# Mutating a helical minibinder against a Parabacteroides BACON domain-containing protein

The surface covered by the binder was a stretch of neighbouring β-strands and adjoining loops on a BACON domain-containing protein from Parabacteroides. A 65-residue minibinder lay across it, making contact mainly through its first two helices. All structures and binding effects described here were computed, and none was measured.

Target sequence: MKKLHIFLIVLPLLLSPACHKVDYTTVGSFKFEKEVINLDSRQQEVEVKANRDHWQMAVGDENGNRVEGDTINMKWYTLIKKDKGASLLIKVSSNNGEERSFAIGFRSSDLYIGMIVNQKGIE

Starting binder sequence: QEFDSFDFMLMILRAVQKKGIKLSQKEYNEIISEFEQEVEENGLEGDSEKAKEAGEKLLEKFLKR

Modelled complex:
């Protein structure tokens, strides 16, 4: 009975496509497809995929207080965690005024990222 | 009622948004890590006012760089 036989069996497993299925961006990082989103003035929805599904989101209200949850409803935008966290749905109302923006904070374990959403006004 | 790292992240984002500054994920995590270390070293976990003050000073220092 030889340790070499065990090593040879395990080695093909380490070189298999299954090892290459582990995306570096999924292990040891946290990010969304986009970190800056630029929208025109229309009412619209945008869905943005994350590279992991275990994260929390929060925004600040008018007074700087944290607002968090899997669904966040604000004055002119709504944020919804979709597909058990695989993506974020961003809904914005029509902008009949000046350009406006908001920021979203995200946390996954000890990793923090931000996202900025800008919406044009009427010109 | 605690001022934690997530609250500090939102404070950073508000300042960045107002000034039109871009920060990388690495930069966010570096300054947040410094905040967490300061809170731990100075025993501020239960003192939201002092934790918030520490965050404000750290952010001000960071934005001057």
């Amino acid at each position: 009975m030889k340790k070499l036989h065990i090593f040879l069996i395990v080695l093909p497993l380490l070189l298999s496509p299954a090892c290459h299925k582990v995306d570096y961006t999924t292990v040891g990082s946290f990010k969304f497809e986009k970190e800056v989103i630029n929208l025109d003035s229309r009412q619209q929805e945008v869905e943005v995929k994350a590279n992991r599904d275990h994260w929390q989101m929060a925004v600040g209200d008018e007074n700087g207080n944290r607002v968090e949850g899997d669904t966040i409803n604000m004055k002119w935008y709504t944020l919804i965690k979709k597909d058990k966290g695989a993506s974020l749905l961003i809904k914005v109302s029509s902008n009949n005024g000046e350009e406006r923006s908001f920021a979203i904070g995200f946390r996954s374990s000890d990793l923090y990222i931000g996202m900025i959403v800008n919406q044009k006004g009427i010109e | 009622q605690e001022f934690d790292s997530f609250d500090f992240m939102l404070m950073i984002l508000r300042a960045v948004q107002k000034k039109g500054i871009k920060l990388s994920q690495k930069e966010y995590n570096e300054i947040i890590s410094e905040f967490e270390q300061e809170v731990e070293e100075n025993g501020l976990e239960g003192d939201s006012e002092k934790a918030k003050e520490a965050g404000e000073k750290l952010l001000e220092k960071f934005l001057k760089r």

Every mutation was made in the binder. Each design was built from, and compared with, the parent sequence, meaning the best one up to that point.

## Design 1: methionine 9 to histidine, isoleucine 32 to lysine

This design came out behind in the prediction. In helix 1, His9 kept methionine's packing against target Tyr112 and Ile113 and added a hydrogen bond to the Ile113 backbone. In helix 2, Lys32 still lay against Tyr112. However, binder Phe6 lost target Gln56 and Met57, and binder Leu13 lost target Ala103, which may have outweighed the new bond.

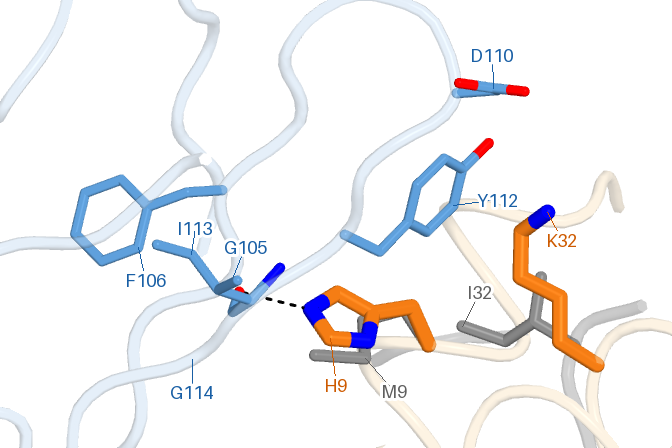
Methionine 9 to histidine and isoleucine 32 to lysine near target Tyr112 and Ile113, with old side chains gray, new ones orange and target residues blue. Throughout, dashed lines are the polar contacts of just the one model drawn; the text follows the consensus of the predictions, so the two can differ.

## Design 2: aspartate 4 to tyrosine, arginine 14 to glutamine, glutamine 25 to histidine, glutamate 36 to asparagine

Predicted affinity fell sharply. Neutral Tyr4, in the opening loop, could not replace aspartate's salt bridge to target Arg66, and Gln14 lost arginine's hydrogen bond to the target Asp61 backbone. His25 traded a bond to the target Phe30 backbone for one to target Glu35, while Asn36 gave up only a marginal contact. The lost charge pairing was one plausible cost.

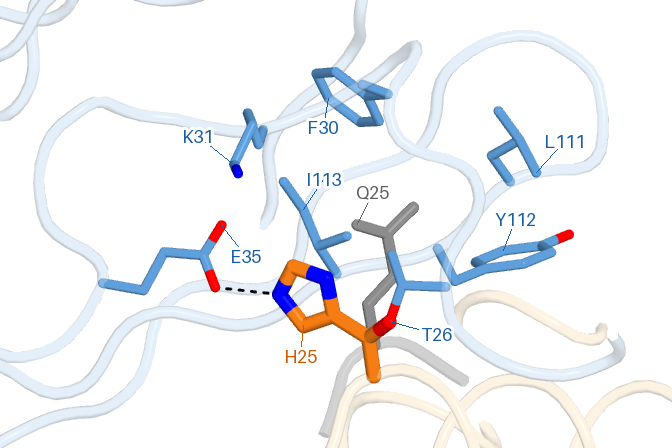
Glutamine 25 to histidine near target Phe30, Glu35 and Ile113.

## Design 3: methionine 9 to histidine, serine 48 to leucine

The pair finished behind the parent sequence in the prediction. His9 again bonded to the target Ile113 backbone and now also touched Gly105. Position 48, in helix 3, had no lasting contact with either side chain. Binder Leu13 again lost target Ala103, and a hydrogen bond to the target Tyr112 backbone passed from binder Asn29 to Gln25, suggesting a shifted fit.

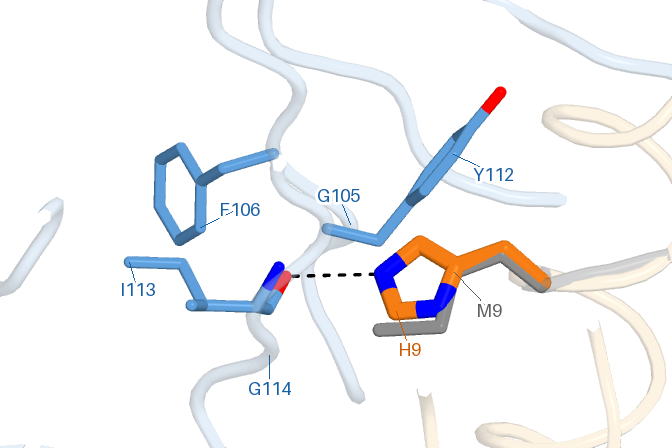
Methionine 9 to histidine near target Gly105, Tyr112 and Ile113, with the old binder laid onto the new pose.

## Design 4: leucine 10 to histidine, leucine 13 to phenylalanine

The design fell far behind in the prediction, with no reliable placement on the target. Leu10 had rested on target Ala58, Val59 and Arg66, and Leu13 on target Ala103 and Gly114. Such small target residues let a helix approach closely, so a polar ring or a bulkier one may have fitted poorly.

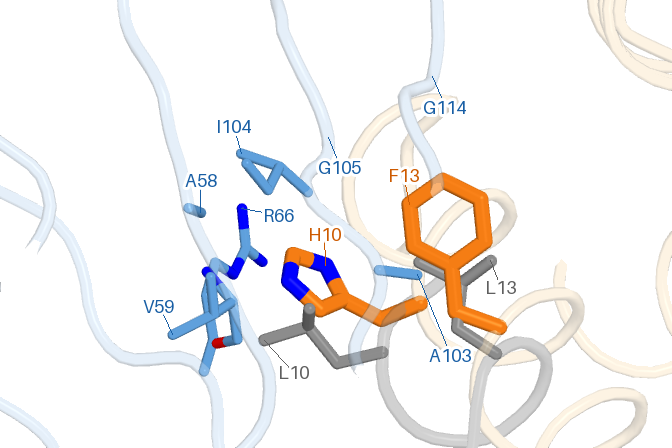
Leucine 10 to histidine and leucine 13 to phenylalanine near target Ala58, Val59, Ala103 and Gly114.

## Design 5: serine 5 to leucine, phenylalanine 6 to histidine

Predicted affinity dropped steeply, and the binding position became uncertain. Ser5 had touched target Tyr112, while Phe6 had spanned target Gln56 to Ala58, Arg66, and Gly105 to Arg107. A smaller, more polar ring probably suited that broad patch less well, although the larger Leu5 could also have interfered.

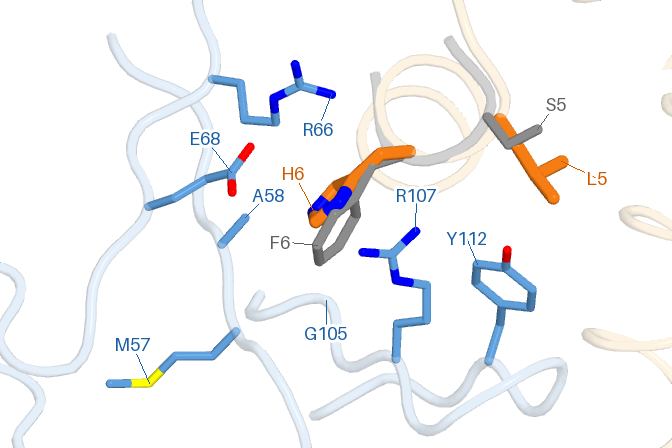
Serine 5 to leucine and phenylalanine 6 to histidine near target Ala58, Arg66, Arg107 and Tyr112.

## Design 6: serine 5 to leucine, leucine 10 to alanine, arginine 14 to asparagine, isoleucine 32 to asparagine

These mutations left the design far behind in the prediction, without a dependable bound arrangement. Ala10 removed most of the side chain that had covered target Ala58 and Val59, and Asn14 shortened the one that had reached target Asp61. Positions 5 and 32 had both touched target Tyr112. No single cause could be separated out.

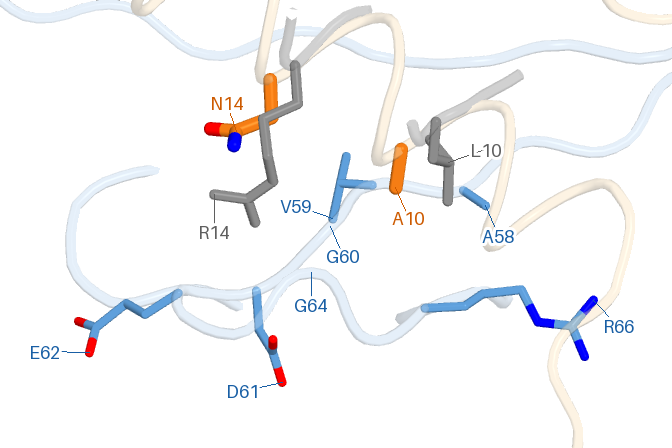
Leucine 10 to alanine and arginine 14 to asparagine near target Ala58, Val59 and Asp61.

## Design 7: phenylalanine 6 to leucine, leucine 10 to asparagine, glutamine 17 to phenylalanine, glutamine 25 to asparagine

A large fall in predicted affinity followed, and the complex could not be modelled with confidence. The glutamines had hydrogen-bonded to target Ser101 and Phe30, respectively. Removing the ring at 6 while making 10 polar may have undermined helix 1's nonpolar packing around target Ala58.

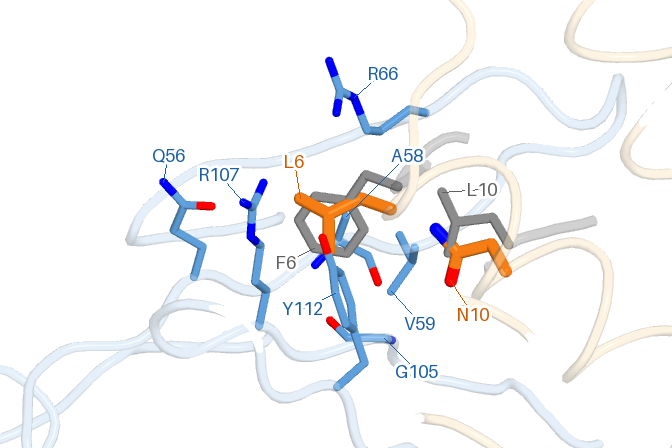
Phenylalanine 6 to leucine and leucine 10 to asparagine near target Ala58, Val59 and Arg66.

## Design 8: leucine 13 to glycine, glutamine 25 to asparagine

In the prediction, this design trailed by a wide margin. Gly13 only grazed target Ala103 and Ile116, where leucine had sat on Ala103 and Gly114. Asn25 kept target Ile113 but lost the bond to the Phe30 backbone. Glycine removes packing surface and tends to destabilize helices, making it the likelier cause.

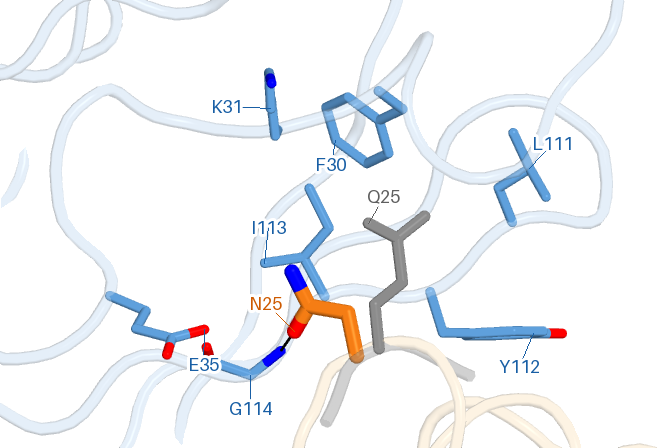
Glutamine 25 to asparagine near target Phe30, Glu35 and Ile113.

## Design 9: asparagine 29 to tyrosine, glutamate 36 to phenylalanine

Predicted affinity was much lower. Asn29 had both packed against target Tyr112 and hydrogen-bonded to its backbone, whereas Glu36 had only brushed it. Neither new aromatic side chain in helix 2 held a contact. Asparagine's short amide seemed better matched to that stretch of backbone.

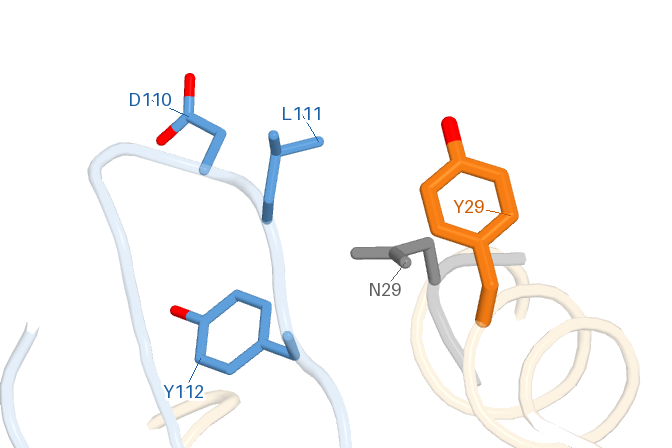
Asparagine 29 to tyrosine near target Asp110, Leu111 and Tyr112.

## Design 10: aspartate 7 to lysine, leucine 13 to glutamine, glutamine 17 to alanine, tyrosine 28 to phenylalanine

The prediction put this design far behind and gave it no trustworthy docking position. Lys7 placed a positive charge where aspartate had paired with target Arg66. Gln13 made a nonpolar contact position polar, and Ala17 lacked the amide that had bonded to target Ser101. Any of these could have mattered, whereas Tyr28 had scarcely met the target.

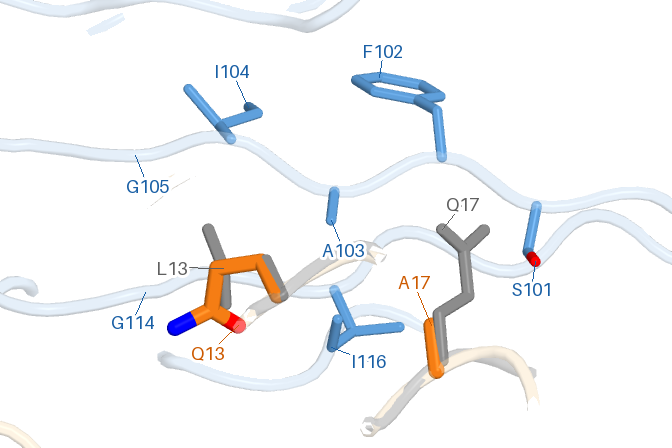
Leucine 13 to glutamine and glutamine 17 to alanine near target Ser101, Ala103 and Gly114, with the variant laid onto the earlier design's pose.

## Design 11: aspartate 7 to asparagine, arginine 14 to lysine, tyrosine 28 to phenylalanine, isoleucine 32 to proline

Here predicted affinity fell a long way. Uncharged Asn7 lost the salt bridge to target Arg66, and Lys14 lost the bond to target Asp61. Phe28 gained packing on target Ile113 and Gly114, but binder Gln25 lost Ile113. Pro32 still touched target Tyr112, although proline lacks a backbone hydrogen-bond donor and may have strained helix 2.

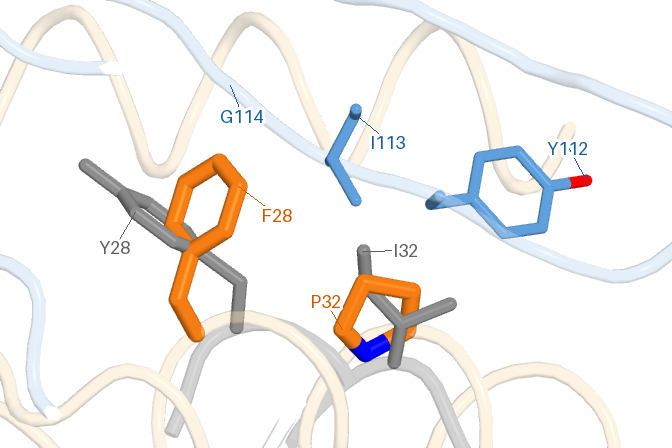
Tyrosine 28 to phenylalanine and isoleucine 32 to proline near target Tyr112, Ile113 and Gly114, with the old binder laid onto the new pose.

## Design 12: phenylalanine 6 to leucine, glutamine 17 to arginine, glutamine 25 to glutamate, isoleucine 32 to leucine

This combination came out far behind in the prediction. Leu6 picked up target Tyr112 but missed Gln56, Met57, Phe106 and Arg107, apparently covering less than the ring had. Arg17 still bonded to target Ser101, though not to its backbone, and Leu32 stayed on Tyr112. Glu25 left the interface, perhaps repelled by target Glu35.

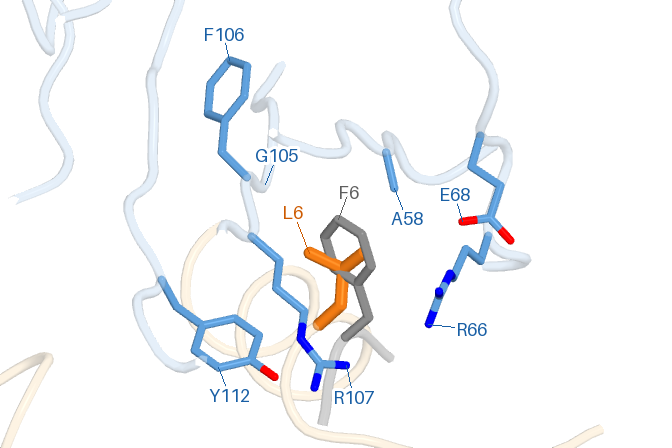
Phenylalanine 6 to leucine near target Ala58, Arg66, Gly105 and Arg107.

## Design 13: phenylalanine 6 to isoleucine, aspartate 7 to glutamate, methionine 9 to isoleucine, asparagine 29 to glutamine

Despite the similar chemistry of these replacements, predicted affinity fell heavily. Glu7 preserved the salt bridge to target Arg66. However, Ile6 lost target Gln56 through Ala58, Ile9 lost target Ile113, and the longer Gln29 let go of target Tyr112. Binder Gln17 and Gln25 also lost packing, so side-chain shape appeared to matter alongside polarity.

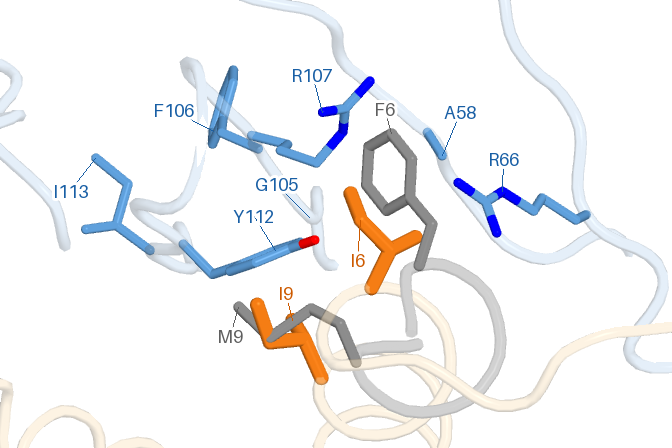
Phenylalanine 6 to isoleucine and methionine 9 to isoleucine near target Ala58, Gly105, Tyr112 and Ile113.

## Design 14: glutamine 17 to lysine, tyrosine 28 to histidine

Predicted affinity fell. Lys17 lay against target Ser101 and Phe102 without glutamine's hydrogen bonds, and His28 lost tyrosine's faint contacts with target Tyr112 and Gly114. Binder Asn29 also lost its bond to the Tyr112 backbone. The design seemed to give up polar contacts with little new packing in return.

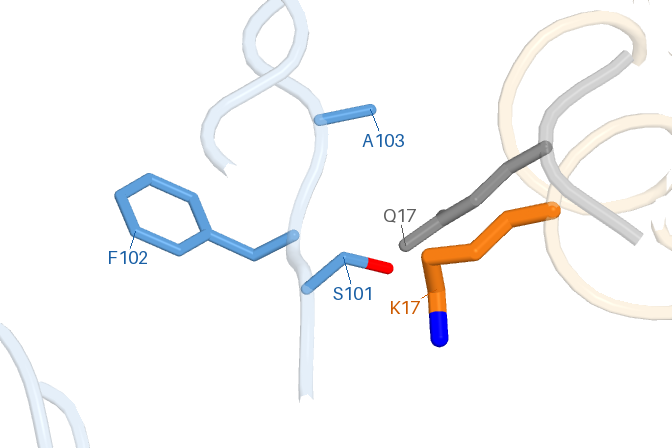
Glutamine 17 to lysine near target Ser101, Phe102 and Ala103.

## Design 15: tyrosine 28 to glycine, asparagine 29 to phenylalanine

The parent sequence stayed ahead in the prediction. Neither Gly28 nor Phe29 held on to the target. As with tyrosine at 29, an aromatic ring did not replace asparagine's hydrogen bond and packing at target Tyr112. Glycine may also have loosened helix 2.

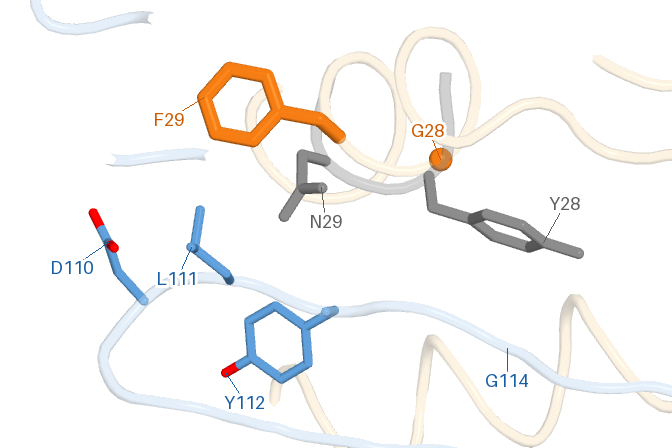
Tyrosine 28 to glycine and asparagine 29 to phenylalanine near target Leu111, Tyr112 and Gly114.

## Design 16: methionine 9 to histidine, glutamine 17 to valine, isoleucine 32 to arginine, phenylalanine 35 to asparagine

This design was predicted to bind more weakly. Val17 exchanged hydrogen bonding for packing on target Ser101, Ala103 and Ile116. Arg32 stayed on target Tyr112, and binder position 35 remained outside the interface. His9 bonded to the target Ile113 backbone, and once more binder Leu13 lost target Ala103. Binder Gln25 also lost its Ile113 packing and Asn29 its backbone bond, possibly offsetting the gains.

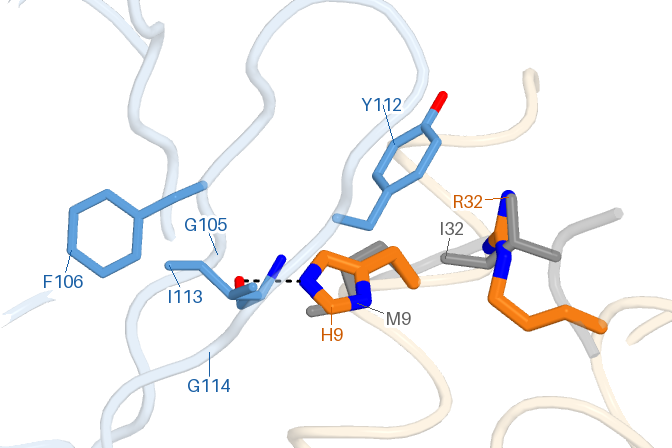
Methionine 9 to histidine and isoleucine 32 to arginine near target Gly105, Tyr112 and Ile113.

## Design 17: methionine 9 to histidine, tyrosine 28 to isoleucine

This pair came out ahead in the prediction, and the design became the parent sequence. His9 added target Gly105 to methionine's contacts with Tyr112 and Ile113. Unlike in the earlier His9 designs, it made no bond to the Ile113 backbone, and binder Leu13 kept target Ala103. Ile28 had no lasting target contact. The contacts did not fully explain the gain, and neither mutation was tested alone.

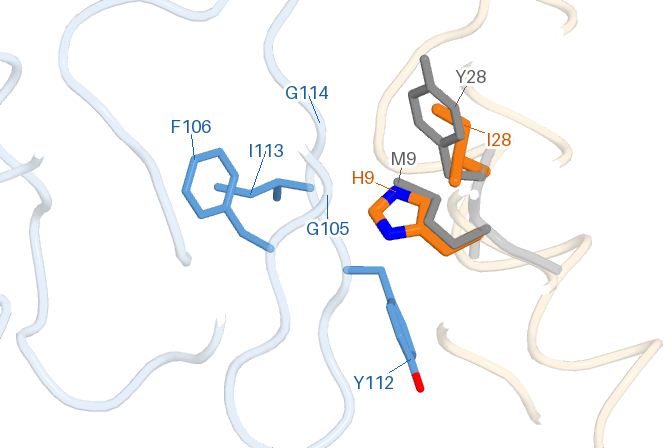
Methionine 9 to histidine and tyrosine 28 to isoleucine near target Gly105, Tyr112, Ile113 and Gly114.

## Design 18: glutamine 17 to alanine, isoleucine 32 to threonine

Against the new parent sequence, predicted affinity fell sharply. Ala17 touched target Ile116 but abandoned Ser101 and Phe102, probably being too short to reach them. Thr32 remained on target Tyr112, yet binder Asn29 lost its packing there. Binder Gln25 also lost the contact with target Glu35 and the bond to the Gly114 backbone that it had in this parent.

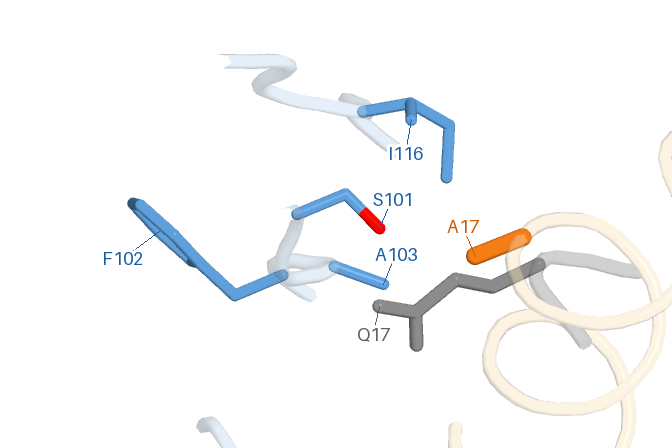
Glutamine 17 to alanine near target Ser101, Phe102, Ala103 and Ile116.

## Design 19: serine 5 to alanine, glutamine 17 to isoleucine, glutamine 25 to asparagine, glycine 55 to alanine

Predicted affinity rose, and all four mutations were kept. Ile17 gave up the hydrogen bonds to target Ser101 but packed across Ser101, Phe102, Ala103 and Ile116, a mostly nonpolar patch suited to its branched side chain. Asn25 gained a hydrogen bond to target Glu35 while keeping its Ile113 packing and Gly114 backbone bond. Ala5 stayed on target Tyr112, and Ala55, away from the interface, may have steadied helix 3. The individual contributions remained unresolved.

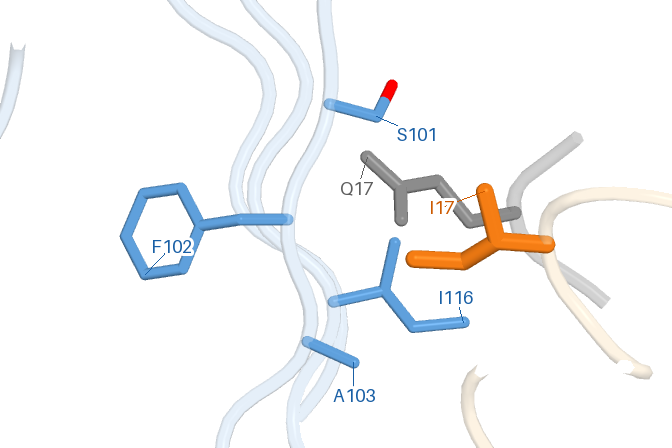
Glutamine 17 to isoleucine near target Ser101, Phe102, Ala103 and Ile116.

## The final sequence

Design 19 was the best overall, far ahead of the starting binder in the prediction and with a confidently modelled interface. It carried His9 and Ile28 from design 17, together with Ala5, Ile17, Asn25 and Ala55.

Final binder sequence: QEFDAFDFHLMILRAVIKKGIKLSNKEINEIISEFEQEVEENGLEGDSEKAKEAAEKLLEKFLKR

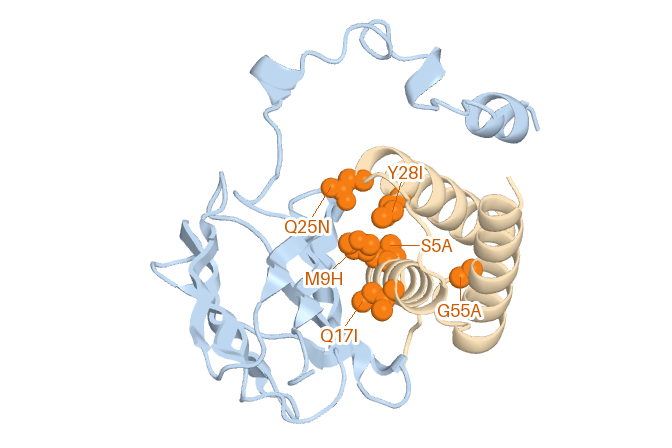
The whole final complex, with the target pale blue, the binder pale orange and side chains that differ from the start as orange spheres.

## What the predictions favored on this target

Because mutations always came in groups, these preferences were inferences. The predictions favored a nonpolar face on helix 1: a phenylalanine ring at 6 between target Ala58 and Arg107, and leucines at 10 and 13 over target Ala58, Val59, Ala103 and Gly114. Every design that altered one of these fell far behind. Isoleucine at 17 extended that face to target Phe102 and Ile116, while acidic residues at 4 and 7 paired with target Arg66.

Around target Tyr112 and Ile113, the favored arrangement had a small residue at 5, histidine at 9 and isoleucine at 32, although histidine came out ahead only alongside Ile28. Short amides supplied the hydrogen bonds, Asn29 to the target Tyr112 backbone and Asn25 to target Glu35 and the Gly114 backbone, the latter residue in a design that kept the nonpolar face intact.

The predictions argued against removing the ring at 6, resizing or adding polarity to 10 and 13, losing the negative charges near target Arg66, trimming 17 to alanine, enlarging 29, and putting glycine or proline into the contacting helices. A new hydrogen bond was not enough when packing elsewhere was lost.